# Design review: an antibody Fv against a Trichoplax PH domain-containing protein

Target sequence: MEESGNSHKEGWLYKRHSNFVAHKWKKLWFRLKDTKLYYGESEQDLIKSLELEGCELAESSIDKKEFCFCIKPHKSKRIYYIHACNRDDQNEWMQAICFAKATGNTTDQSQACIIQ

Starting Fv: VH: EVQLVESGPALVKPTQTLTLTCSFSGFSLSDYGVAVSWIRQPPGKALEWLALIFHEDGKTYITYSSSLKTRLTISKDTSKSQVVLTMTNMDPVDTATYYCARNEHNEETDSSWADLWGRGTLVTVSS VL: QPVLTQPPSASGTPGQRVTISCSGSSSNIGSYTVSWYQQVPGTAPKLLIYGNNNRPSGVPDRFSGSKSATSASLAISGLQSEDEADYYCAARDDSGTVSNVFGGGTKLTVL

This is the structural model for those sequences.
């Protein structure tokens, strides 16, 4: 049984924000810790989070953004759209999230994560 | 269990101000991707959107029909699960059934729809 | 002068397939998804279709929606007498202040 301590990653990403009047891509600081993805305006002010356990993770072409992926938390109607600065950063984030979403599974995490 | 109910006067005289209250239960304006809107329908005529109010990150946001915005005010009372619409200078052409509705939003498509409607309240503007 | 244009009426006999069109512009249907509402006379509108082609729980699968460019269509297959109602399309519009717009409505008669 492996501990979840190696699921830490953080850095700047862009998150799509859409509401009843407009949408925009906000630059936010993200911190993945255990099974949660925290985010906010700065690394000292991470006031929001989402649960990754059992989430759906996929690449996205929304707004024709490159290096974009989406996260749908388990039993949630909300979908989070996030883009990285380059392909390598996107792949690293998606891999980290993929392992975090499978943490409640006792099976081999490398077998549970397939990035498309 | 989830519902919206409109209340207010059935009869208003020309030039008076109409105040309508939407009381709702089973959801909160603090819920993700939720708004309350007002729509009206003159007898035998089409639906006309009036206003929408939502809450996000500690702030209240509002949008109004462009043709009616100078006459409309929408507000909320979060402690009572209520939204209030005020419409000034009523005229006989404003005779209509007034509905409040819950709207949901999809971030992927930047789109919203009214997924639950109140039963409506008829307001007649007559001397 | 509704922003979205619908035929004022449509008709069919039980068992037939009928379609109701909704024509808009790039500032509404061309950019945003369409919802459809059914209104039985004397009652409030009820959501029938959202996101162009999704049915909420309780709506029969004989109701379907589609969108192409700036136009949308509601299809009703296996028409039944209880389908006699008014049908409205709606979408977000951003030609000015962001708002919601409705079509003028289509009265469906089941013969």
């Amino acid at each position: 049984m492996e501990e979840s301590g190696n699921s830490h990653k953080e850095g700047w990403l862009y998150k799509r924000h859409s509401n009843f009047v407009a949408h925009k891509w906000k630059k936010l600081w993200f911190r993945l810790k255990d099974t949660k993805l925290y985010y906010g305006e700065s690394e000292q002010d991470l006031i929001k989070s989402l649960e990754l356990e059992g989430c759906e993770l996929a690449e996205s072409s929304i707004d024709k953004k490159e290096f974009c992926f989406c996260i749908k938390p388990h039993k949630s109607k909300r979908i989070y759209y996030i883009h990285a600065c380059n392909r390598d950063d996107q792949n690293e984030w998606m891999q980290a999230i993929c392992f975090a979403k499978a943490t409640g599974n006792t099976t081999d995490q490398s077998q549970a994560c397939i990035i498309q | 269990e989830v519902q919206l109910v409109e209340s207010g006067p059935a009869l208003v005289k020309p030039t008076q101000t109409l105040t309508l209250t939407c009381s709702f239960s089973g959801f909160s304006l603090s819920d993700y991707g939720v708004a309350v809107s007002w729509i009206r329908q003159p007898p035998g005529k089409a639906l006309e959107w009036l206003a929408l109010i939502f809450h996000e990150d500690g702030k209240t946001y509002i949008t109004y029909s462009s043709s009616l915005k100078t006459r409309l005010t929408i507000s909320k009372d979060t402690s009572k699960s209520q939204v209030v619409l005020t419409m000034t200078n009523m005229d006989p052409v404003d005779t209509a059934t007034y509905y409040c509705a819950r709207n949901e939003h999809n971030e992927e498509t930047d789109s919203s729809w009214a997924d639950l409607w109140g039963r409506g309240t008829l307001v007649t503007v007559s001397s | 002068q509704p922003v979205l244009t619908q035929p004022p009426s449509a008709s069919g006999t039980p068992g037939q397939r009928v379609t109701i069109s909704c024509s808009g512009s790039s500032s509404n249907i061309g950019s945003y998804t369409v919802s459809w509402y059914q209104q039985v006379p004397g009652t409030a509108p009820k959501l029938l279709i959202y996101g162009n082609n999704n049915r909420p729980s309780g709506v029969p699968d004989r109701f379907s929606g589609s969108k192409s460019a700036t136009s949308a269509s509601l299809a009703i297959s296996g028409l039944q007498s209880e389908d006699e109602a008014d049908y409205y399309c709606a979408a977000r519009d951003d030609s000015g202040t962001v708002s919601n717009v409705f079509g003028g409505g289509t009265k469906l008669t089941v013969l």

The site on this PH domain-containing protein centers on target residues Arg16 to His23, a strand and loop segment that displays Phe20 and Val21. Lys48, Ile62, Arg78, Ile79 and Tyr81 lie nearby. Binder residues are always marked VH or VL and are numbered sequentially along each chain, not by an antibody scheme. Unmarked residues belong to the target.

In the starting Fv, side chains from all three VH CDRs and from CDR-L3 gather around Phe20, while CDR-H3 makes polar contacts with Arg16, Ser18, His23, Arg78 and Tyr81. All structures and changes in binding described here are predictions, not measurements. Each candidate is built on and compared with the current lead, initially the starting Fv.

## VH Glu107Pro and VL Arg92Leu

VH Glu107Pro with VL Arg92Leu seems to diminish predicted affinity. In the lead, VH Glu107 forms a salt bridge with Arg78 and hydrogen-bonds through its backbone to Arg16, while VL Arg92 bonds to the backbone of Asn19 and Phe20. Proline lacks both the charge and a backbone NH, and leucine has no side-chain donor. The variant cannot be placed reliably on the target, and either edit could be responsible.

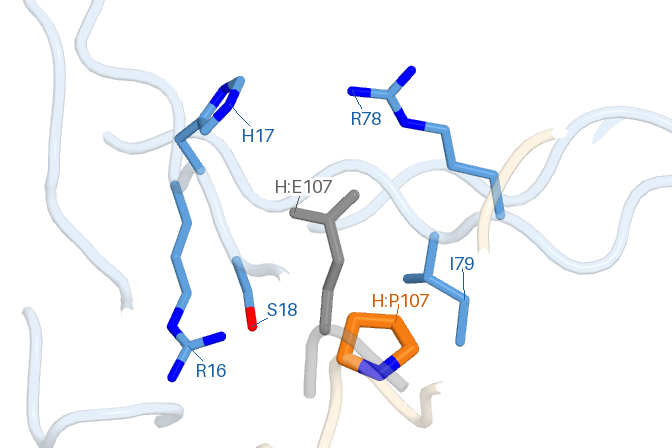
VH Glu107Pro near target Arg16, Ser18 and Arg78, with the old side chain gray, the new one orange and target residues blue. Throughout, dashed lines are the polar contacts of just the one model drawn; only those that persist from model to model count as bonds in the text.

## VH Tyr32Phe and VH Asp110Lys

Modelled with the target, the variant carrying VH Tyr32Phe and VH Asp110Lys binds about as well as the lead. VH Phe32, in CDR-H1, rests against Arg78 as the tyrosine does. VH Lys110, in CDR-H3, keeps the hydrogen bond to His23 but gives up the salt bridge with Arg16 and the bond to Ser18. Elsewhere, VH Asp57 pairs with Arg78 and VH His105 loses its hold on Ser18. Gains and losses may cancel, and the starting Fv remains the lead.

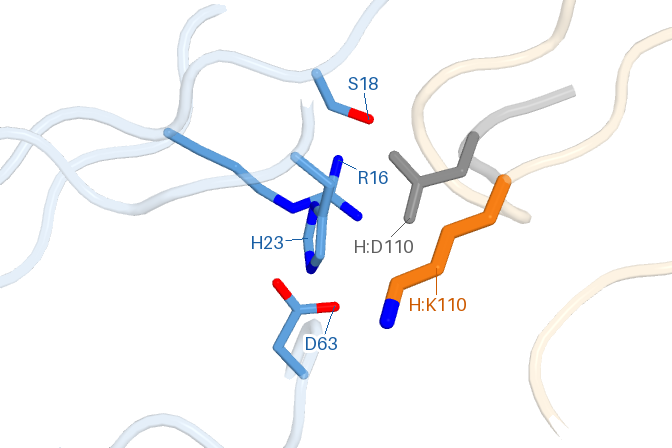
VH Asp110Lys with target Arg16, Ser18 and His23.

## VH Asp110Asn

The takeaway for VH Asp110Asn is that predicted binding improves. The asparagine keeps the contacts with Ser18 and His23 and replaces the salt bridge to Arg16 with a hydrogen bond. A neutral amide may serve these partners while costing less to strip of water than a carboxylate, particularly in such an acidic loop. This candidate becomes the current lead.

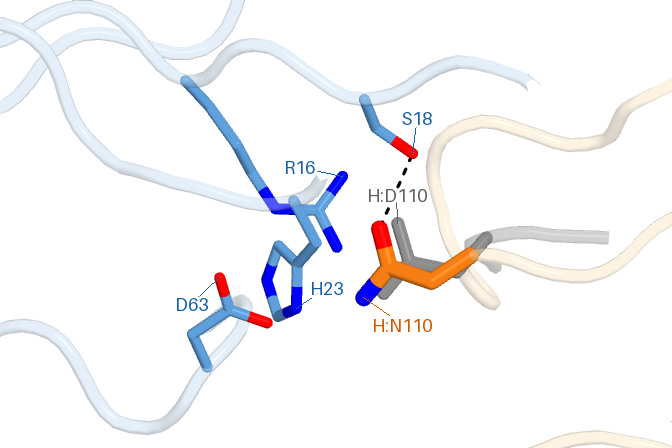
VH Asp110Asn with target Arg16, Ser18 and His23.

## VH Phe54Val

The VH Phe54Val variant shows much poorer computed binding. The phenylalanine in CDR-H2 lies across Asn19, Phe20 and Val21, whereas valine reaches only Phe20. VH Glu56 also loses its bond to His17, and VH Asn110 its bonds to Arg16 and His23. New contacts from VH Tyr61 and VL Arg92 apparently cannot replace the broad face of the ring.

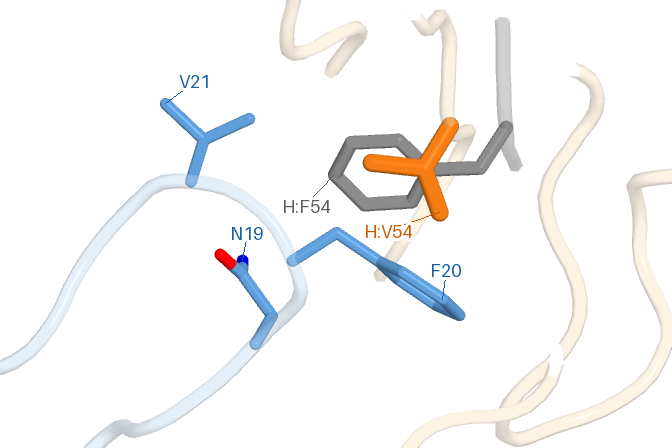
VH Phe54Val beside target Asn19, Phe20 and Val21.

## VH Ala35Thr and VH His105Phe

If VH Ala35Thr and VH His105Phe are made together, binding is expected to be poorer. VH Ala35 sits against Phe20, but threonine there makes no stable contact. VH Phe105 covers Ser18, Asn19 and Phe20 as the histidine does, yet cannot hydrogen-bond to Ser18. VH Asn110 also lets go of His23. Each edit removes an interaction, so the cost cannot be assigned to just one.

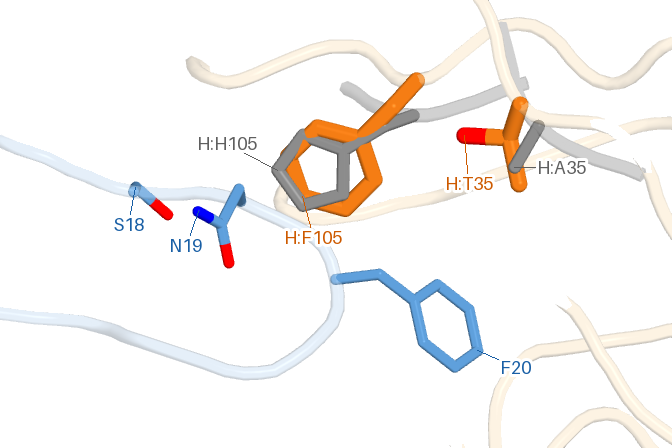
VH His105Phe and VH Ala35Thr around target Ser18, Asn19 and Phe20.

## VH Asp57Phe and VH Asn106Glu

The predicted effect of VH Asp57Phe with VH Asn106Glu is essentially null. VH Phe57 still lies against Lys48 but loses the aspartate's salt bridge, and VH residue 106 only grazes Ser18 in either form. His23 trades its hydrogen bond with VH Asn110 for one with VL Tyr32. The Lys48 salt bridge looks dispensable in this pairing, and the lead is unchanged.

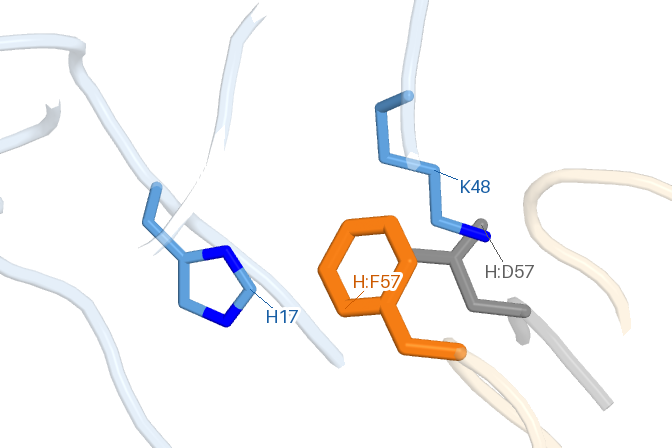
VH Asp57Phe near target His17 and Lys48.

## VH Ala35Phe

VH Ala35Phe seems to diminish predicted affinity sharply. The alanine's methyl group touches Phe20 in the lead, and the variant yields no dependable bound structure. A ring here probably takes up space that Phe20 needs, which also fits the lost contact with threonine.

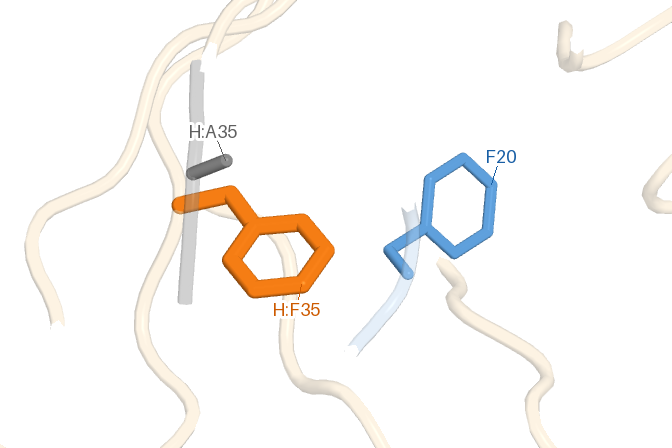
VH Ala35Phe beside target Phe20.

## VH Phe54Ala and VH Asn103Thr

The variant with VH Phe54Ala and VH Asn103Thr is a weaker binder in the model. Like valine, VH Ala54 touches Phe20 but misses Asn19 and Val21, while VH Thr103 preserves the asparagine's contact with Phe20. VH Glu56 exchanges its bond to His17 for a salt bridge with Arg78. The missing ring is the likely cause, although the contacts do not clearly explain why this pair suffers less than valine alone.

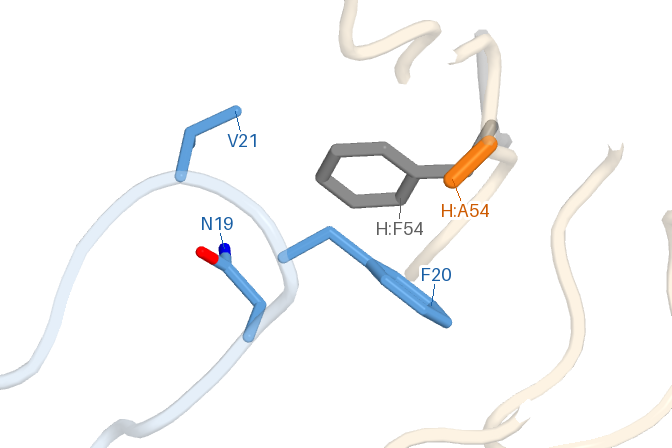
VH Phe54Ala beside target Asn19, Phe20 and Val21.

## VH Tyr32Phe

For VH Tyr32Phe alone, the prediction is that binding improves. Both rings lie against Arg78, so the contacts do not reveal why. The tyrosine hydroxyl makes no hydrogen bond to the target, and removing it may spare a desolvation cost. In the earlier pairing, VH Lys110 may have masked this benefit. The current lead now carries VH Tyr32Phe and VH Asp110Asn.

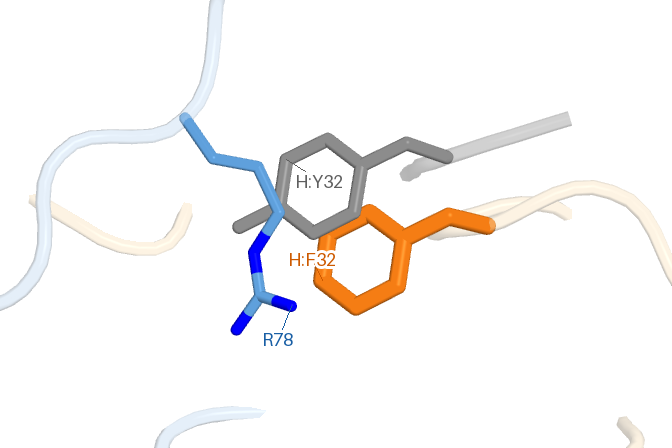
VH Tyr32Phe next to target Arg78.

## VH Asn106Leu and VH Glu108Tyr

The variant with VH Asn106Leu and VH Glu108Tyr shows far poorer predicted binding. VH Glu108 bonds through its backbone to Arg16 and nestles against Ile62 and Tyr81. The tyrosine contacts Ile79 and Tyr81 instead, without that bond, and VH Leu106 brushes Lys77 rather than Ser18. VH His105, VH Glu107 and VH Asn110 all lose contacts with Ser18, suggesting that the pair unseats CDR-H3.

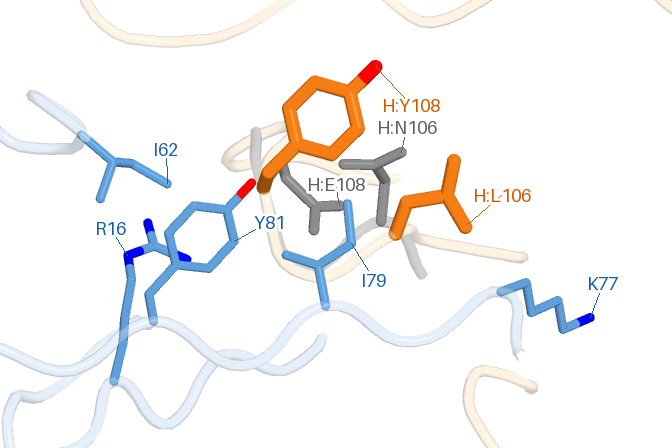
VH Glu108Tyr and VH Asn106Leu among target Arg16, Ile62, Lys77, Ile79 and Tyr81.

## VH Glu104Ile

If VH Glu104Ile is made, binding is expected to weaken. Neither side chain does more than skim Phe20, so the effect is probably indirect. Further along CDR-H3, VH Glu107 loses a backbone bond to Ser18, VH Glu108 leaves Ile62, and VH Asn110 loses its bond to Arg16, despite gains by VH His105 and VL Arg92. A branched, nonpolar residue may alter how the loop sits.

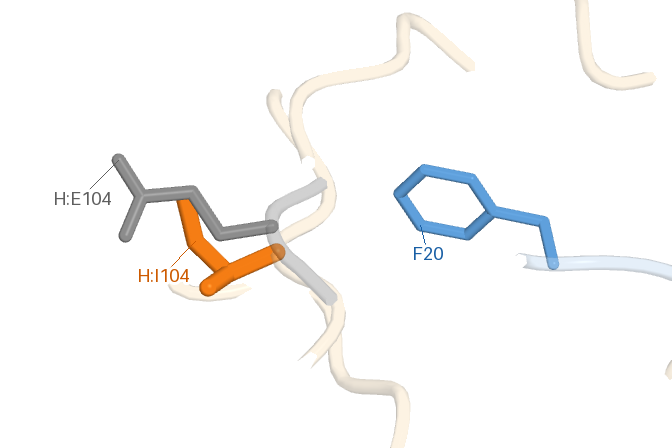
VH Glu104Ile near target Phe20.

## VH Phe32Gln

The computed effect of VH Phe32Gln on binding is strongly unfavorable. Glutamine fails to hold the contact with Arg78, and VH Glu108 comes away from Ile62 and Tyr81. Tyrosine and phenylalanine both offer the arginine a flat aromatic face, which a flexible amide apparently cannot replace.

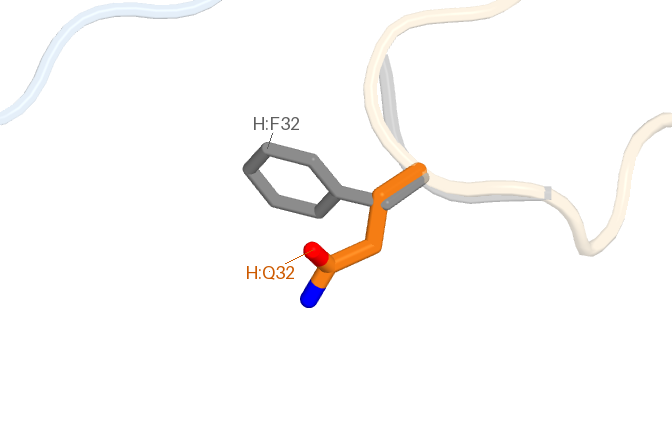
VH Phe32Gln, with the old binder laid onto the new pose and no target residue close enough to draw.

## VH Gly33Leu and VH Glu108Trp

VH Gly33Leu with VH Glu108Trp seems to lower modelled affinity. VH Leu33 adds contact with Asn19, where glycine only just reaches Phe20. VH Trp108 retains the backbone bond to Arg16 and the contacts with Ile62 and Tyr81. The contacts leave the decline unexplained, though strain from replacing glycine or the loss of an acid near a basic surface could contribute.

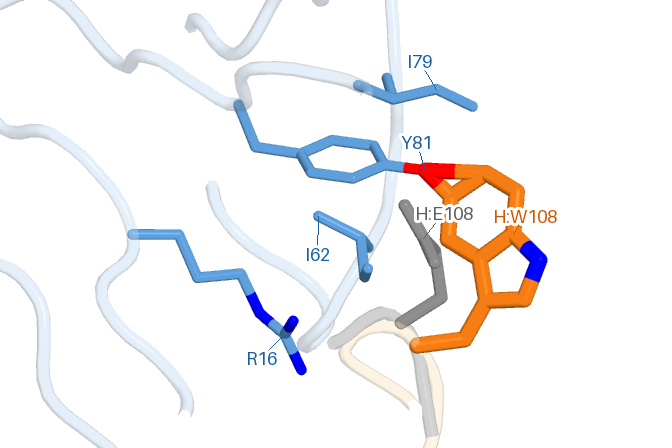
VH Glu108Trp among target Arg16, Ile62, Ile79 and Tyr81.

## VH Leu52Met and VH Glu56Thr

Modelled with the target, the variant carrying VH Leu52Met and VH Glu56Thr is a much weaker binder. In the lead's CDR-H2, VH Leu52 presses on Phe20 and VH Glu56 hydrogen-bonds to His17 and Asn19. The variant has no trustworthy bound arrangement. Threonine may be too short for those bonds and methionine too flexible to brace Phe20, but their effects cannot be separated.

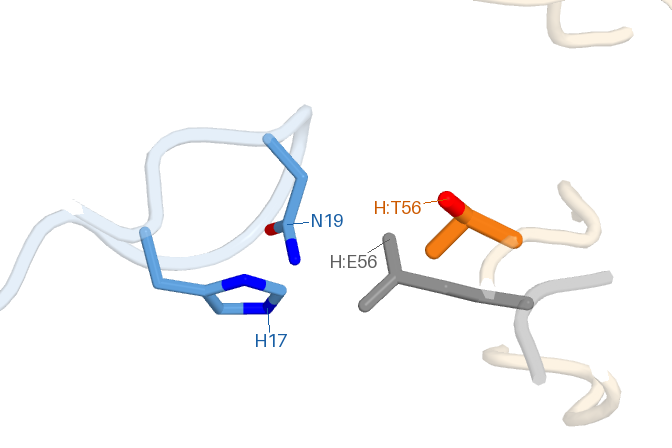
VH Glu56Thr near target His17 and Asn19.

## VH Asn103Leu

The takeaway for VH Asn103Leu is that predicted binding holds steady. Leucine meets Phe20 as asparagine and threonine do, while VH Glu108 slips off Ile62. Greater hydrophobicity at this CDR-H3 position apparently brings no net gain by itself, and the lead stays as it is.

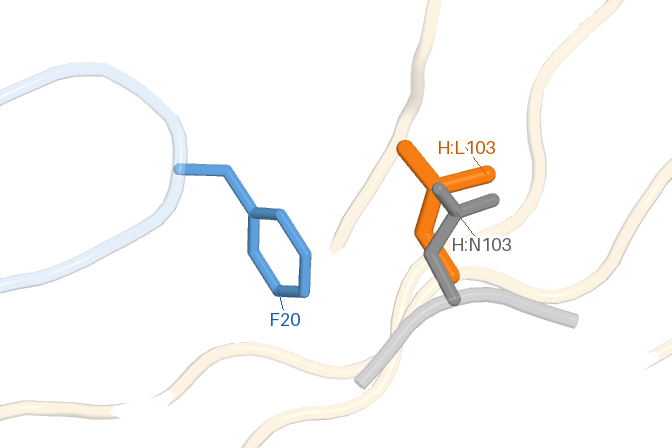
VH Asn103Leu beside target Phe20.

## VH Glu107Asp

The VH Glu107Asp variant shows much poorer binding in the model. The glutamate reaches Arg78 while its backbone bonds to Arg16 and Ser18. Aspartate keeps the charge but is a methylene shorter, and no reliable complex emerges. Reach and backbone geometry probably matter along with charge, consistent with the proline-containing candidate.

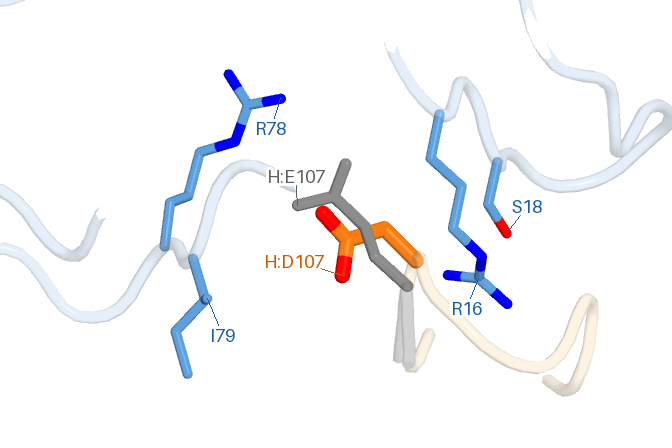
VH Glu107Asp, laid onto the earlier design's pose, with target Arg16, Ser18 and Arg78.

## VH Leu52Phe and VH Asn103Leu

If VH Leu52Phe and VH Asn103Leu are made together, binding is expected to be better. VH Phe52 keeps the contact with Phe20 and extends to Val21, which VH Thr63 no longer touches. VH Leu103 again rests on Phe20. Because that leucine is neutral alone on the same lead, the gain probably comes from the ring's wider coverage, although the edits may cooperate. Both are carried into the lead.

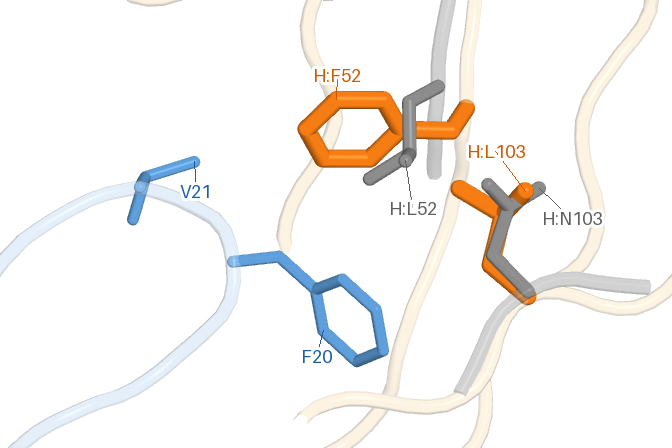
VH Leu52Phe and VH Asn103Leu around target Phe20 and Val21.

## The resulting design

Final Fv: VH: EVQLVESGPALVKPTQTLTLTCSFSGFSLSDFGVAVSWIRQPPGKALEWLAFIFHEDGKTYITYSSSLKTRLTISKDTSKSQVVLTMTNMDPVDTATYYCARLEHNEETNSSWADLWGRGTLVTVSS VL: QPVLTQPPSASGTPGQRVTISCSGSSSNIGSYTVSWYQQVPGTAPKLLIYGNNNRPSGVPDRFSGSKSATSASLAISGLQSEDEADYYCAARDDSGTVSNVFGGGTKLTVL

The best design carries VH Tyr32Phe, VH Leu52Phe, VH Asn103Leu and VH Asp110Asn, with VL unchanged. It is predicted to bind far better than the starting Fv, and its interface is modelled with confidence.

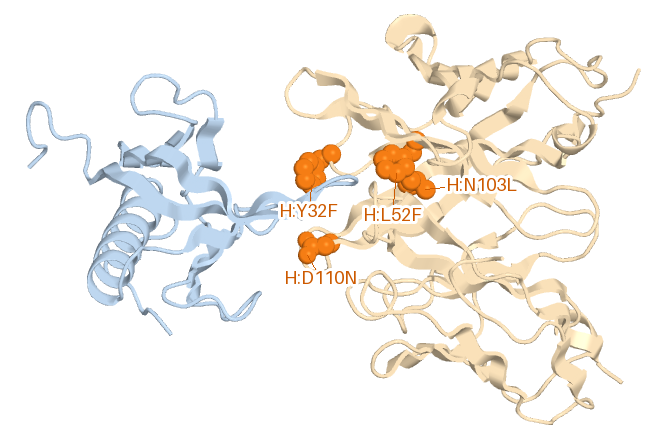
The final complex, with the target pale blue, the binder pale orange and side chains that differ from the start as orange spheres.

## What this target wants from a binder

Around Phe20 and Val21, the predictions favor a close-fitting hydrophobic pocket, with phenylalanine at VH 52 and VH 54 and a small alanine at VH 35. VH 103 accepts leucine or asparagine. At Arg78 they favor an aromatic ring at VH 32, preferably phenylalanine, and the full reach of glutamate at VH 107.

From Arg16 to His23, they favor well-placed hydrogen bonds, including a neutral asparagine at VH 110. VH Glu56, VH His105, VH Glu108 and VL Arg92 also bond to this segment and are sensible to retain, though each is changed only in pairs. The salt bridge to Lys48 appears less important.

The changes to avoid, on these predictions, are shrinking VH 54, enlarging VH 35, removing the ring at VH 32 and shortening VH 107. Hydrophobic replacements from VH 104 to VH 108 also call for caution, since even a residue that scarcely meets the target may help position the loop.